# Shaping a minibinder against a pentatricopeptide repeat protein

The target is a pentatricopeptide repeat-containing protein from Solanaceae, or possibly one domain of it: MALKMESSLEPHVEGFYALLESLMKFNLTRLALEVFYLMKLRGCDPDKLTFKLLINGLESNEETNLSAFVRQEAEKYYGQSLDFLDETEEEVPRLKPMY

The starting design is a 94-residue minibinder: NKKEKEKIMEYRILWRIAGDLVKAHKKEKGLLKKYKEIKKQFEKLDKLSKIIPKSVKEAKKISKKIIKILEKIVKIAPNPGFKALIFLLKKLNN

This is the structural model for those sequences.
């Protein structure tokens, strides 16, 4: 029983990430924040790749205040530096490659 | 009770996203060629997405209808966002 036991939305992160990608394609940044809220409601912690997608999308759409909010939330999970935002795509392709 | 309110909220968020994604896709040039074929589906989805369900049981019924509409739309105009919504809504129904 080492695996996370999720009854209704497993795997949560993968599904939410795909939705976020689609929303960012259409510059629907405010809806992307609704997905972030939904993840929080489900107790599903966004991974580094999810935060990177959300923060980069918000900043590229000039949503500076919203991006700052999301950066604050990411700092709660991963610390102040947020080094993963500067990492190349190859360095953050998967958080659990053993799958 | 609290658990039920949270689940209804999750349905509402996903339905709202579905409705707004449909509106965004209607503005996309490639989708305009197929607009006649899916106009009825878009209107139906928009209507369903605004319903405030009174219970999880009702939300499941409405969500099943939304899933079927999204599946029809995806067959006409493949889209990763609609596929993700179908996946998430199906998981929530379980």
């Amino acid at each position: 029983m080492a695996l996370k036991m999720e009854s209704s939305l497993e795997p949560h992160v993968e599904g939410f990430y795909a939705l976020l990608e689609s929303l960012m394609k259409f510059n629907l940044t405010r809806l992307a924040l609704e997905v972030f809220y939904l993840m929080k409601l489900r107790g599903c912690d966004p991974d580094k790749l999810t935060f990177k997608l959300l923060i980069n999308g918000l900043e590229s759409n000039e949503e500076t205040n919203l991006s700052a909010f999301v950066r604050q939330e990411a700092e709660k999970y991963y610390g102040q530096s947020l080094d993963f935002l500067d990492e190349t795509e190859e360095e953050v392709p998967r958080l659990k490659p053993m799958y | 009770n609290k658990k039920e309110k949270e689940k209804i909220m999750e349905y509402r968020i996903l339905w709202r996203i579905a409705g707004d994604l449909v509106k965004a896709h209607k503005k996309e040039k490639g989708l305009l060629k197929k607009y006649k074929e899916i106009k009825k589906q878009f209107e139906k989805l928009d209507k369903l997405s605004k319903i405030i369900p009174k219970s999880v049981k009702e939300a499941k019924k409405i969500s099943k209808k939304i899933i079927k509409i999204l599946e029809k739309i995806v067959k006409i105009a493949p889209n990763p966002g609609f596929k993700a919504l179908i996946f998430l809504l199906k998981k929530l129904n379980n």

The site is mostly helical. Target Leu19, Phe26, Leu31, Leu38 and Leu41 form a hydrophobic surface, with His12, Ser22, Lys25, Glu34 and Arg42 adding polar groups. The binder meets it with helices 1 and 4.

Each candidate is made from the best design so far, the parent, and compared with it. All structures and effects on binding are computed rather than measured.

## Helix 4 and the middle of helix 1

The first candidate puts aspartate in place of Lys91, a helix 4 residue that only grazes target Leu9. The predicted verdict on binding: greatly improved. Asp91 rests against target His12, hydrogen-bonds to it and forms a salt bridge with target Arg42. A negative charge probably suits the neighborhood of that arginine better than a positive one. This candidate becomes the parent.

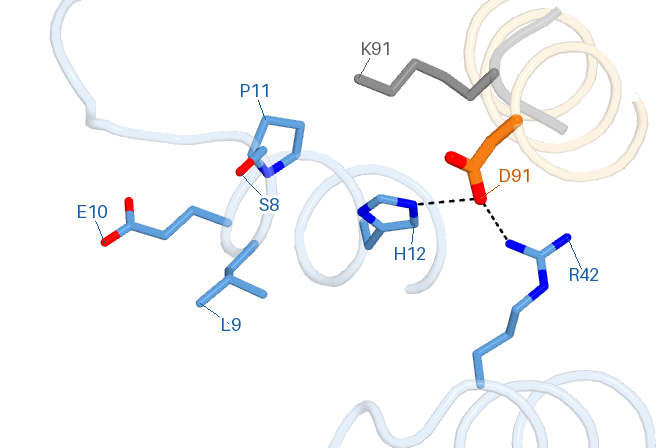
Aspartate (orange) in place of binder Lys91 (gray), with target residues in blue, including Leu9, His12 and Arg42. In every panel, a dashed line is a polar contact in that particular model; only those that persist from model to model count as bonds in the text.

Next comes arginine in place of Ile13, which sits on helix 1 against target Glu34 and Tyr37. Per the model, binding moves sharply downward. Arg13 pairs with target Glu34 and touches Leu38, but both it and binder Met9 lose contact with target Tyr37. The salt bridge seems a poor trade for compact hydrophobic packing.

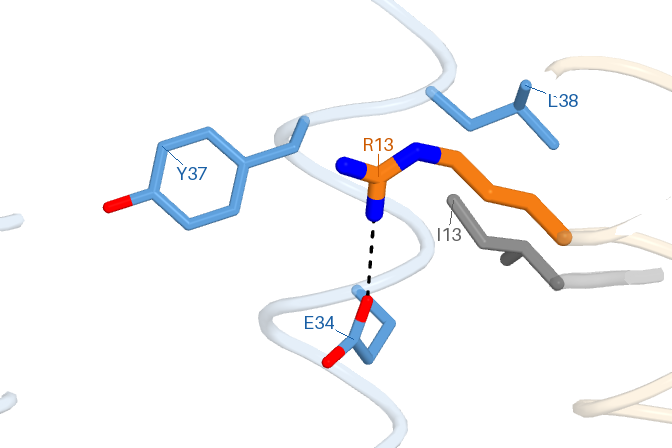
Arginine in place of binder Ile13, with target Glu34, Tyr37 and Leu38.

Tyrosine in place of Asp91 changes the binder's link to target His12 and Arg42. This mutant's predicted binding is diminished. Tyr91 lies along target Leu9, Glu10 and Pro11 and hydrogen-bonds to Arg42, while the His12 contact disappears. The added packing apparently cannot make up for the missing charge.

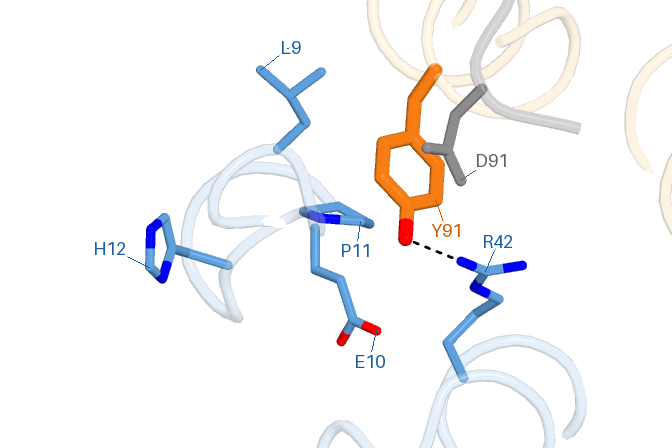
Tyrosine in place of binder Asp91, with target Leu9, Glu10, Pro11, His12 and Arg42.

A turn away on helix 4, methionine goes in place of Phe87, whose ring leans on target Pro11 and His12. For this variant, computed affinity holds steady. Met87 only brushes target His12 and Gly15, suggesting that the ring's contacts contribute little. The parent keeps Phe87.

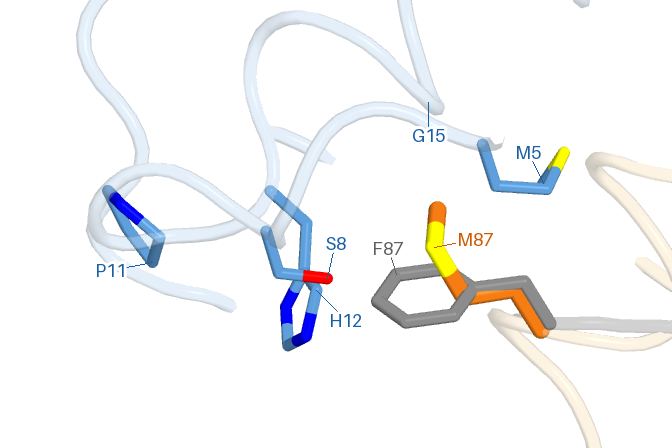
Methionine in place of binder Phe87, with target Pro11, His12 and Gly15.

Leucine in place of Phe87 removes the same ring from target Pro11 and His12. The binder is predicted to end up binding about as well as before. Leu87 makes no lasting contact with the target, further evidence that this position bears little load.

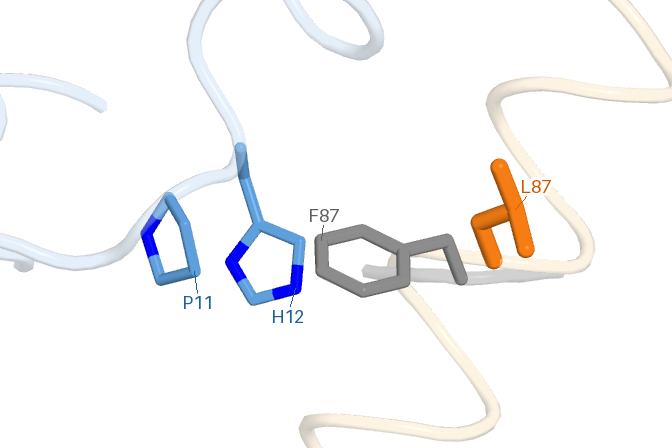
Leucine in place of binder Phe87, with target Pro11 and His12.

On helix 1, tyrosine goes in place of Ile17, which touches target Leu19 and Val35. With this substitution, the binder is expected to hold the target far more loosely. The complex cannot be modelled reliably, so there are no new contacts to read. A bulky ring may simply not fit here.

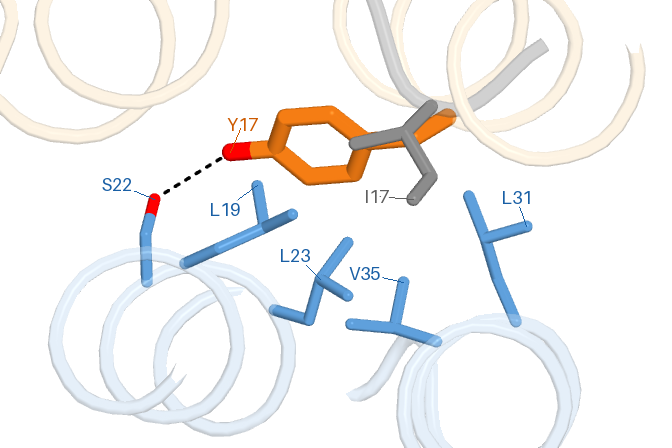
Tyrosine in place of binder Ile17, with target Leu19, Leu31 and Val35.

Glutamate in place of Asp91 lengthens the acidic side chain that engages target His12 and Arg42. The modelled verdict on binding: steady. Yet Glu91 hardly reaches His12 and shows no salt bridge, so the contacts do not explain the result. Negative charge in this area may matter more than any particular bond. Asp91 stays.

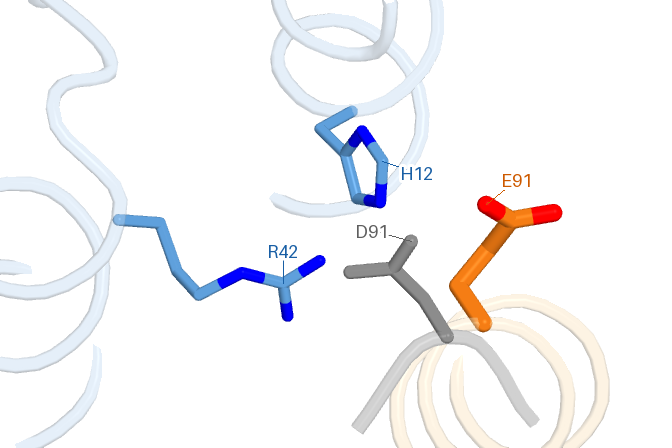
Glutamate in place of binder Asp91, with target His12 and Arg42.

## The two ends of helix 1

One candidate combines leucine in place of Glu10 with arginine in place of Glu28. Binder Glu10 lies against target Leu38 and Leu41 and forms a salt bridge with Arg42, while binder Glu28 touches target Phe26. Relative to the parent, modelled binding moves steeply downward. No trustworthy bound arrangement emerges, and the loss cannot be assigned to either substitution alone.

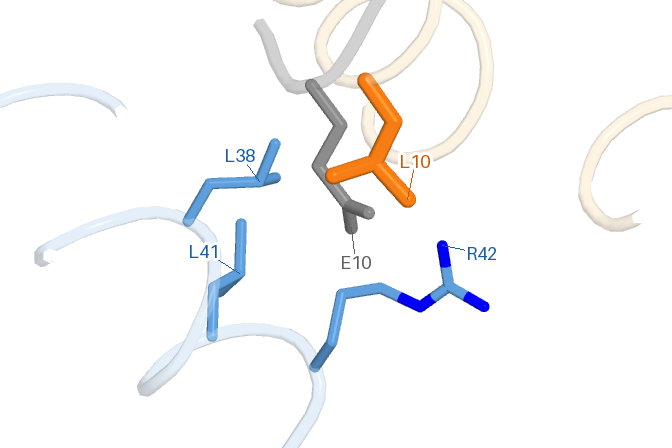
Leucine in place of binder Glu10, with target Leu38, Leu41 and Arg42.

Serine in place of Ala24 adds a hydroxyl to a small binder residue beside target Phe26. The mutant's predicted binding is preserved. Ser24 touches the same ring, so either small side chain appears acceptable. The parent is unchanged.

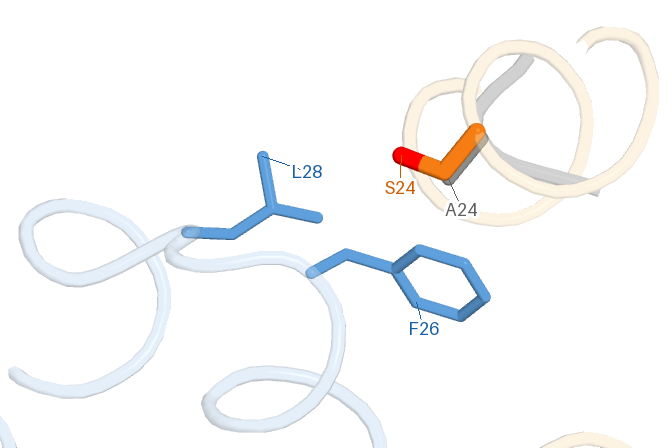
Serine in place of binder Ala24, with target Phe26 and Leu28.

Isoleucine in place of Glu10 revisits the binder's contact with target Leu38, Leu41 and Arg42. For this variant, computed affinity declines greatly. Ile10 keeps both leucines but loses Arg42, and binder Ile13 loses target Glu34. A side chain that branches near the backbone may lack the shape and reach this spot needs.

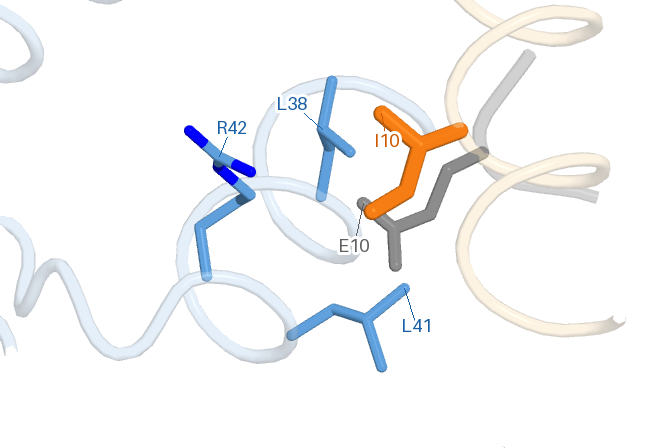
Isoleucine in place of binder Glu10, with target Leu38, Leu41 and Arg42.

Methionine in place of Glu10 changes the same binder residue, with its two leucine contacts and its salt bridge. The binder ends up binding better in the prediction. Met10 lies against target Leu38, Leu41 and Arg42, so the salt bridge is evidently dispensable. A flexible, unbranched hydrophobic chain probably covers this patch in a way isoleucine cannot. The new parent carries Met10 and Asp91.

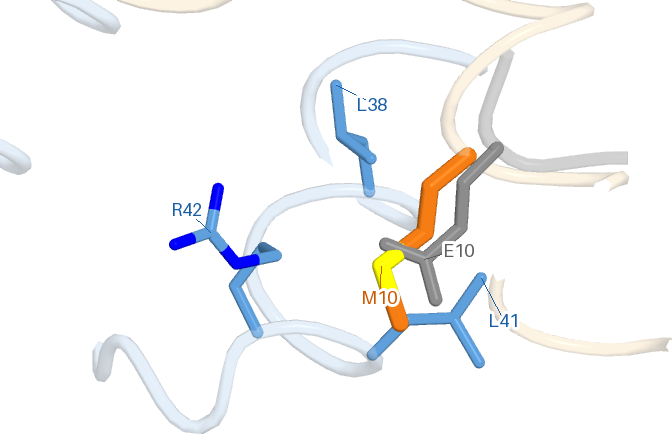
Methionine in place of binder Glu10, with target Leu38, Leu41 and Arg42.

## The hydrophobic center and its polar rim

On helix 4, phenylalanine goes in place of Leu85, which rests on target Leu19. Once the ring is there, the binder is predicted to bind much more loosely. Its placement on the target becomes uncertain, so crowding around Leu19 is only a plausible explanation.

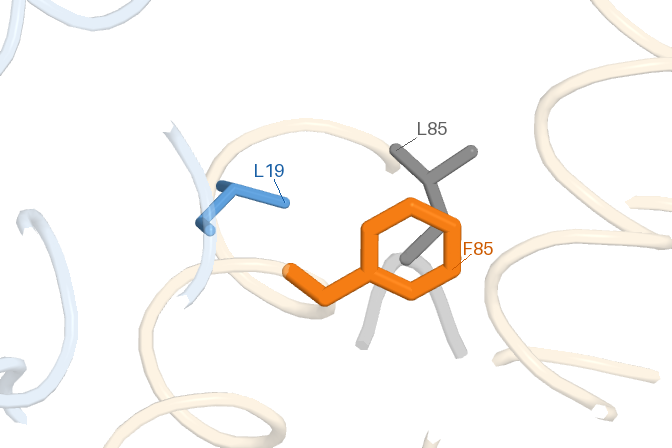
Phenylalanine in place of binder Leu85, with target Leu19.

Another candidate pairs alanine in place of Ile17 with valine in place of Phe82. In this parent, Ile17 touches target Leu19 and Leu31, while Phe82, on helix 4, has no persistent target contact. The predicted verdict on binding: improved. Ala17 retains Leu31, and Val82 stays off the target. Elsewhere, binder Glu6, Ile13 and Ala84 gain contacts with target Leu41, Val35 and Gly15, respectively. Smaller side chains may let the helices settle closer, though neither substitution can be credited separately. Both carry forward.

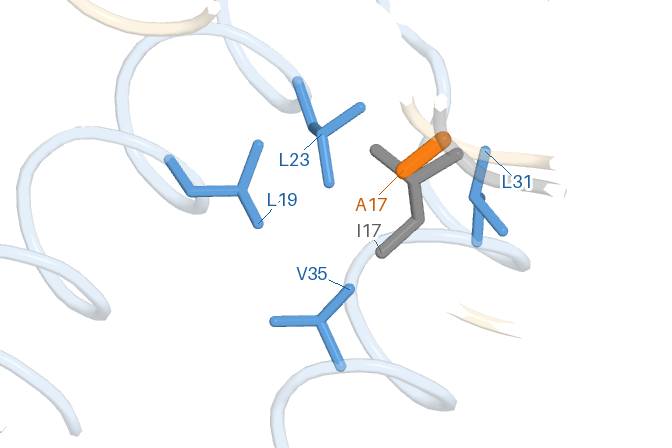
Alanine in place of binder Ile17, with target Leu19, Leu23, Leu31 and Val35.

Tyrosine in place of Arg16 comes together with alanine in place of Asp91. Arg16, on helix 1, touches target Leu31 and pairs with Glu34, while Asp91 engages target His12 and Arg42. Per the model, binding falls far below the parent's. Tyr16 only skims Leu31, and Ala91 touches His12 without a hydrogen bond. Losing both salt bridges is a likely cause, but their shares are unknown.

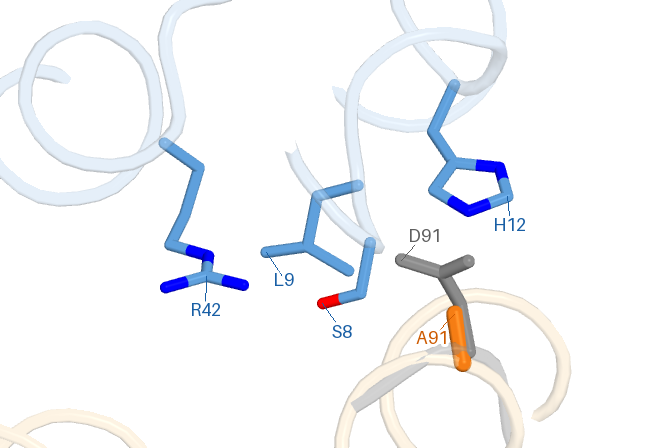
Alanine in place of binder Asp91, with target Ser8, Leu9, His12 and Arg42.

Arginine in place of Leu85 alters the binder's contact with target Leu19. This mutant's computed binding is diminished. Arg85 still touches Leu19 and adds a hydrogen bond to target Ser22, but binder Leu21 loses target Ser22 and Phe26, and binder Ala17 shifts from target Leu31 to Leu19. As with phenylalanine, a larger side chain may disturb the surrounding fit.

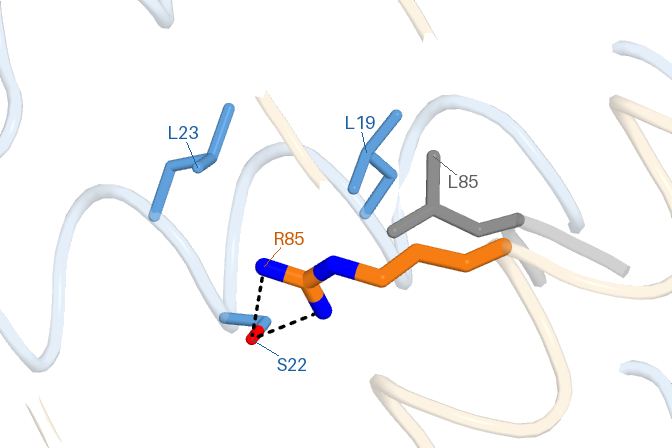
Arginine in place of binder Leu85, with target Leu19, Ser22 and Leu23.

Aspartate in place of Glu28 shortens a helix 1 residue that, in this parent, pairs with target Lys25 and touches Phe26. For this variant, predicted affinity holds steady. Asp28 keeps neither contact, which suggests that they add little. The parent retains Glu28.

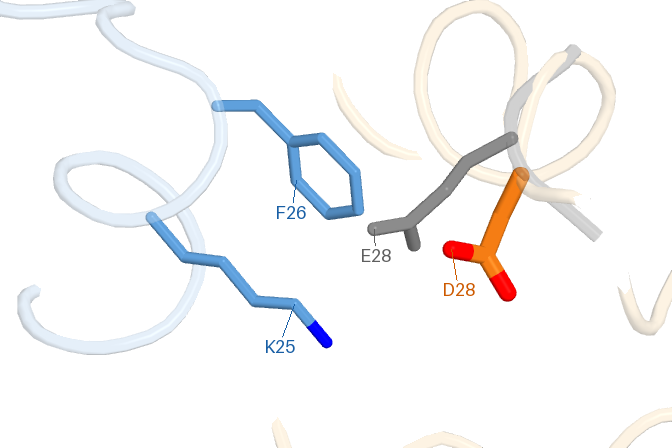
Aspartate in place of binder Glu28, with target Lys25 and Phe26.

## The whole interface

The best design overall carries Met10, Ala17, Val82 and Asp91. Its interface is modelled with confidence, and it is predicted to bind far better than the starting design.

Its sequence is: NKKEKEKIMMYRILWRAAGDLVKAHKKEKGLLKKYKEIKKQFEKLDKLSKIIPKSVKEAKKISKKIIKILEKIVKIAPNPGVKALIFLLKDLNN

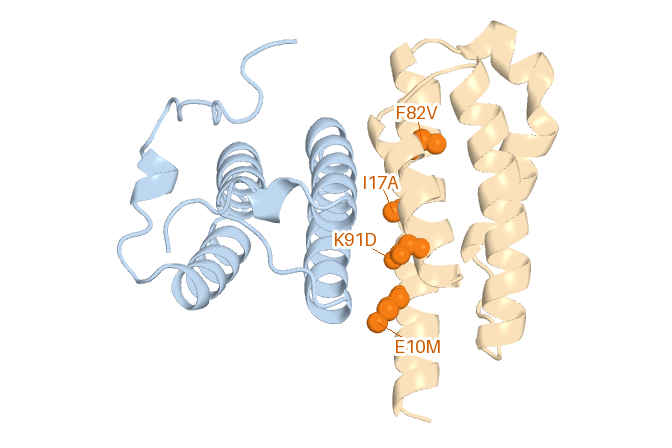
The final complex, with the target in pale blue, the binder in pale orange and side chains that differ from the start as orange spheres.

The predictions favor a binder with closely fitted hydrophobic side chains and an acid, either aspartate or glutamate, at position 91 near target His12 and Arg42. On helix 1, they favor flexible methionine at position 10, across target Leu38, Leu41 and Arg42, and hydrophobic isoleucine at 13. On helix 4, they favor leucine at 85, against target Leu19. Small alanine at 17 is favored in combination with valine at 82. Binder positions 24, 28 and 87 tolerate the modest changes tried.

The choices to avoid, according to the predictions, are lysine or tyrosine at binder position 91, isoleucine at 10, aromatic rings at 17 or 85, and arginine at 13 or 85, even where it adds a salt bridge or hydrogen bond.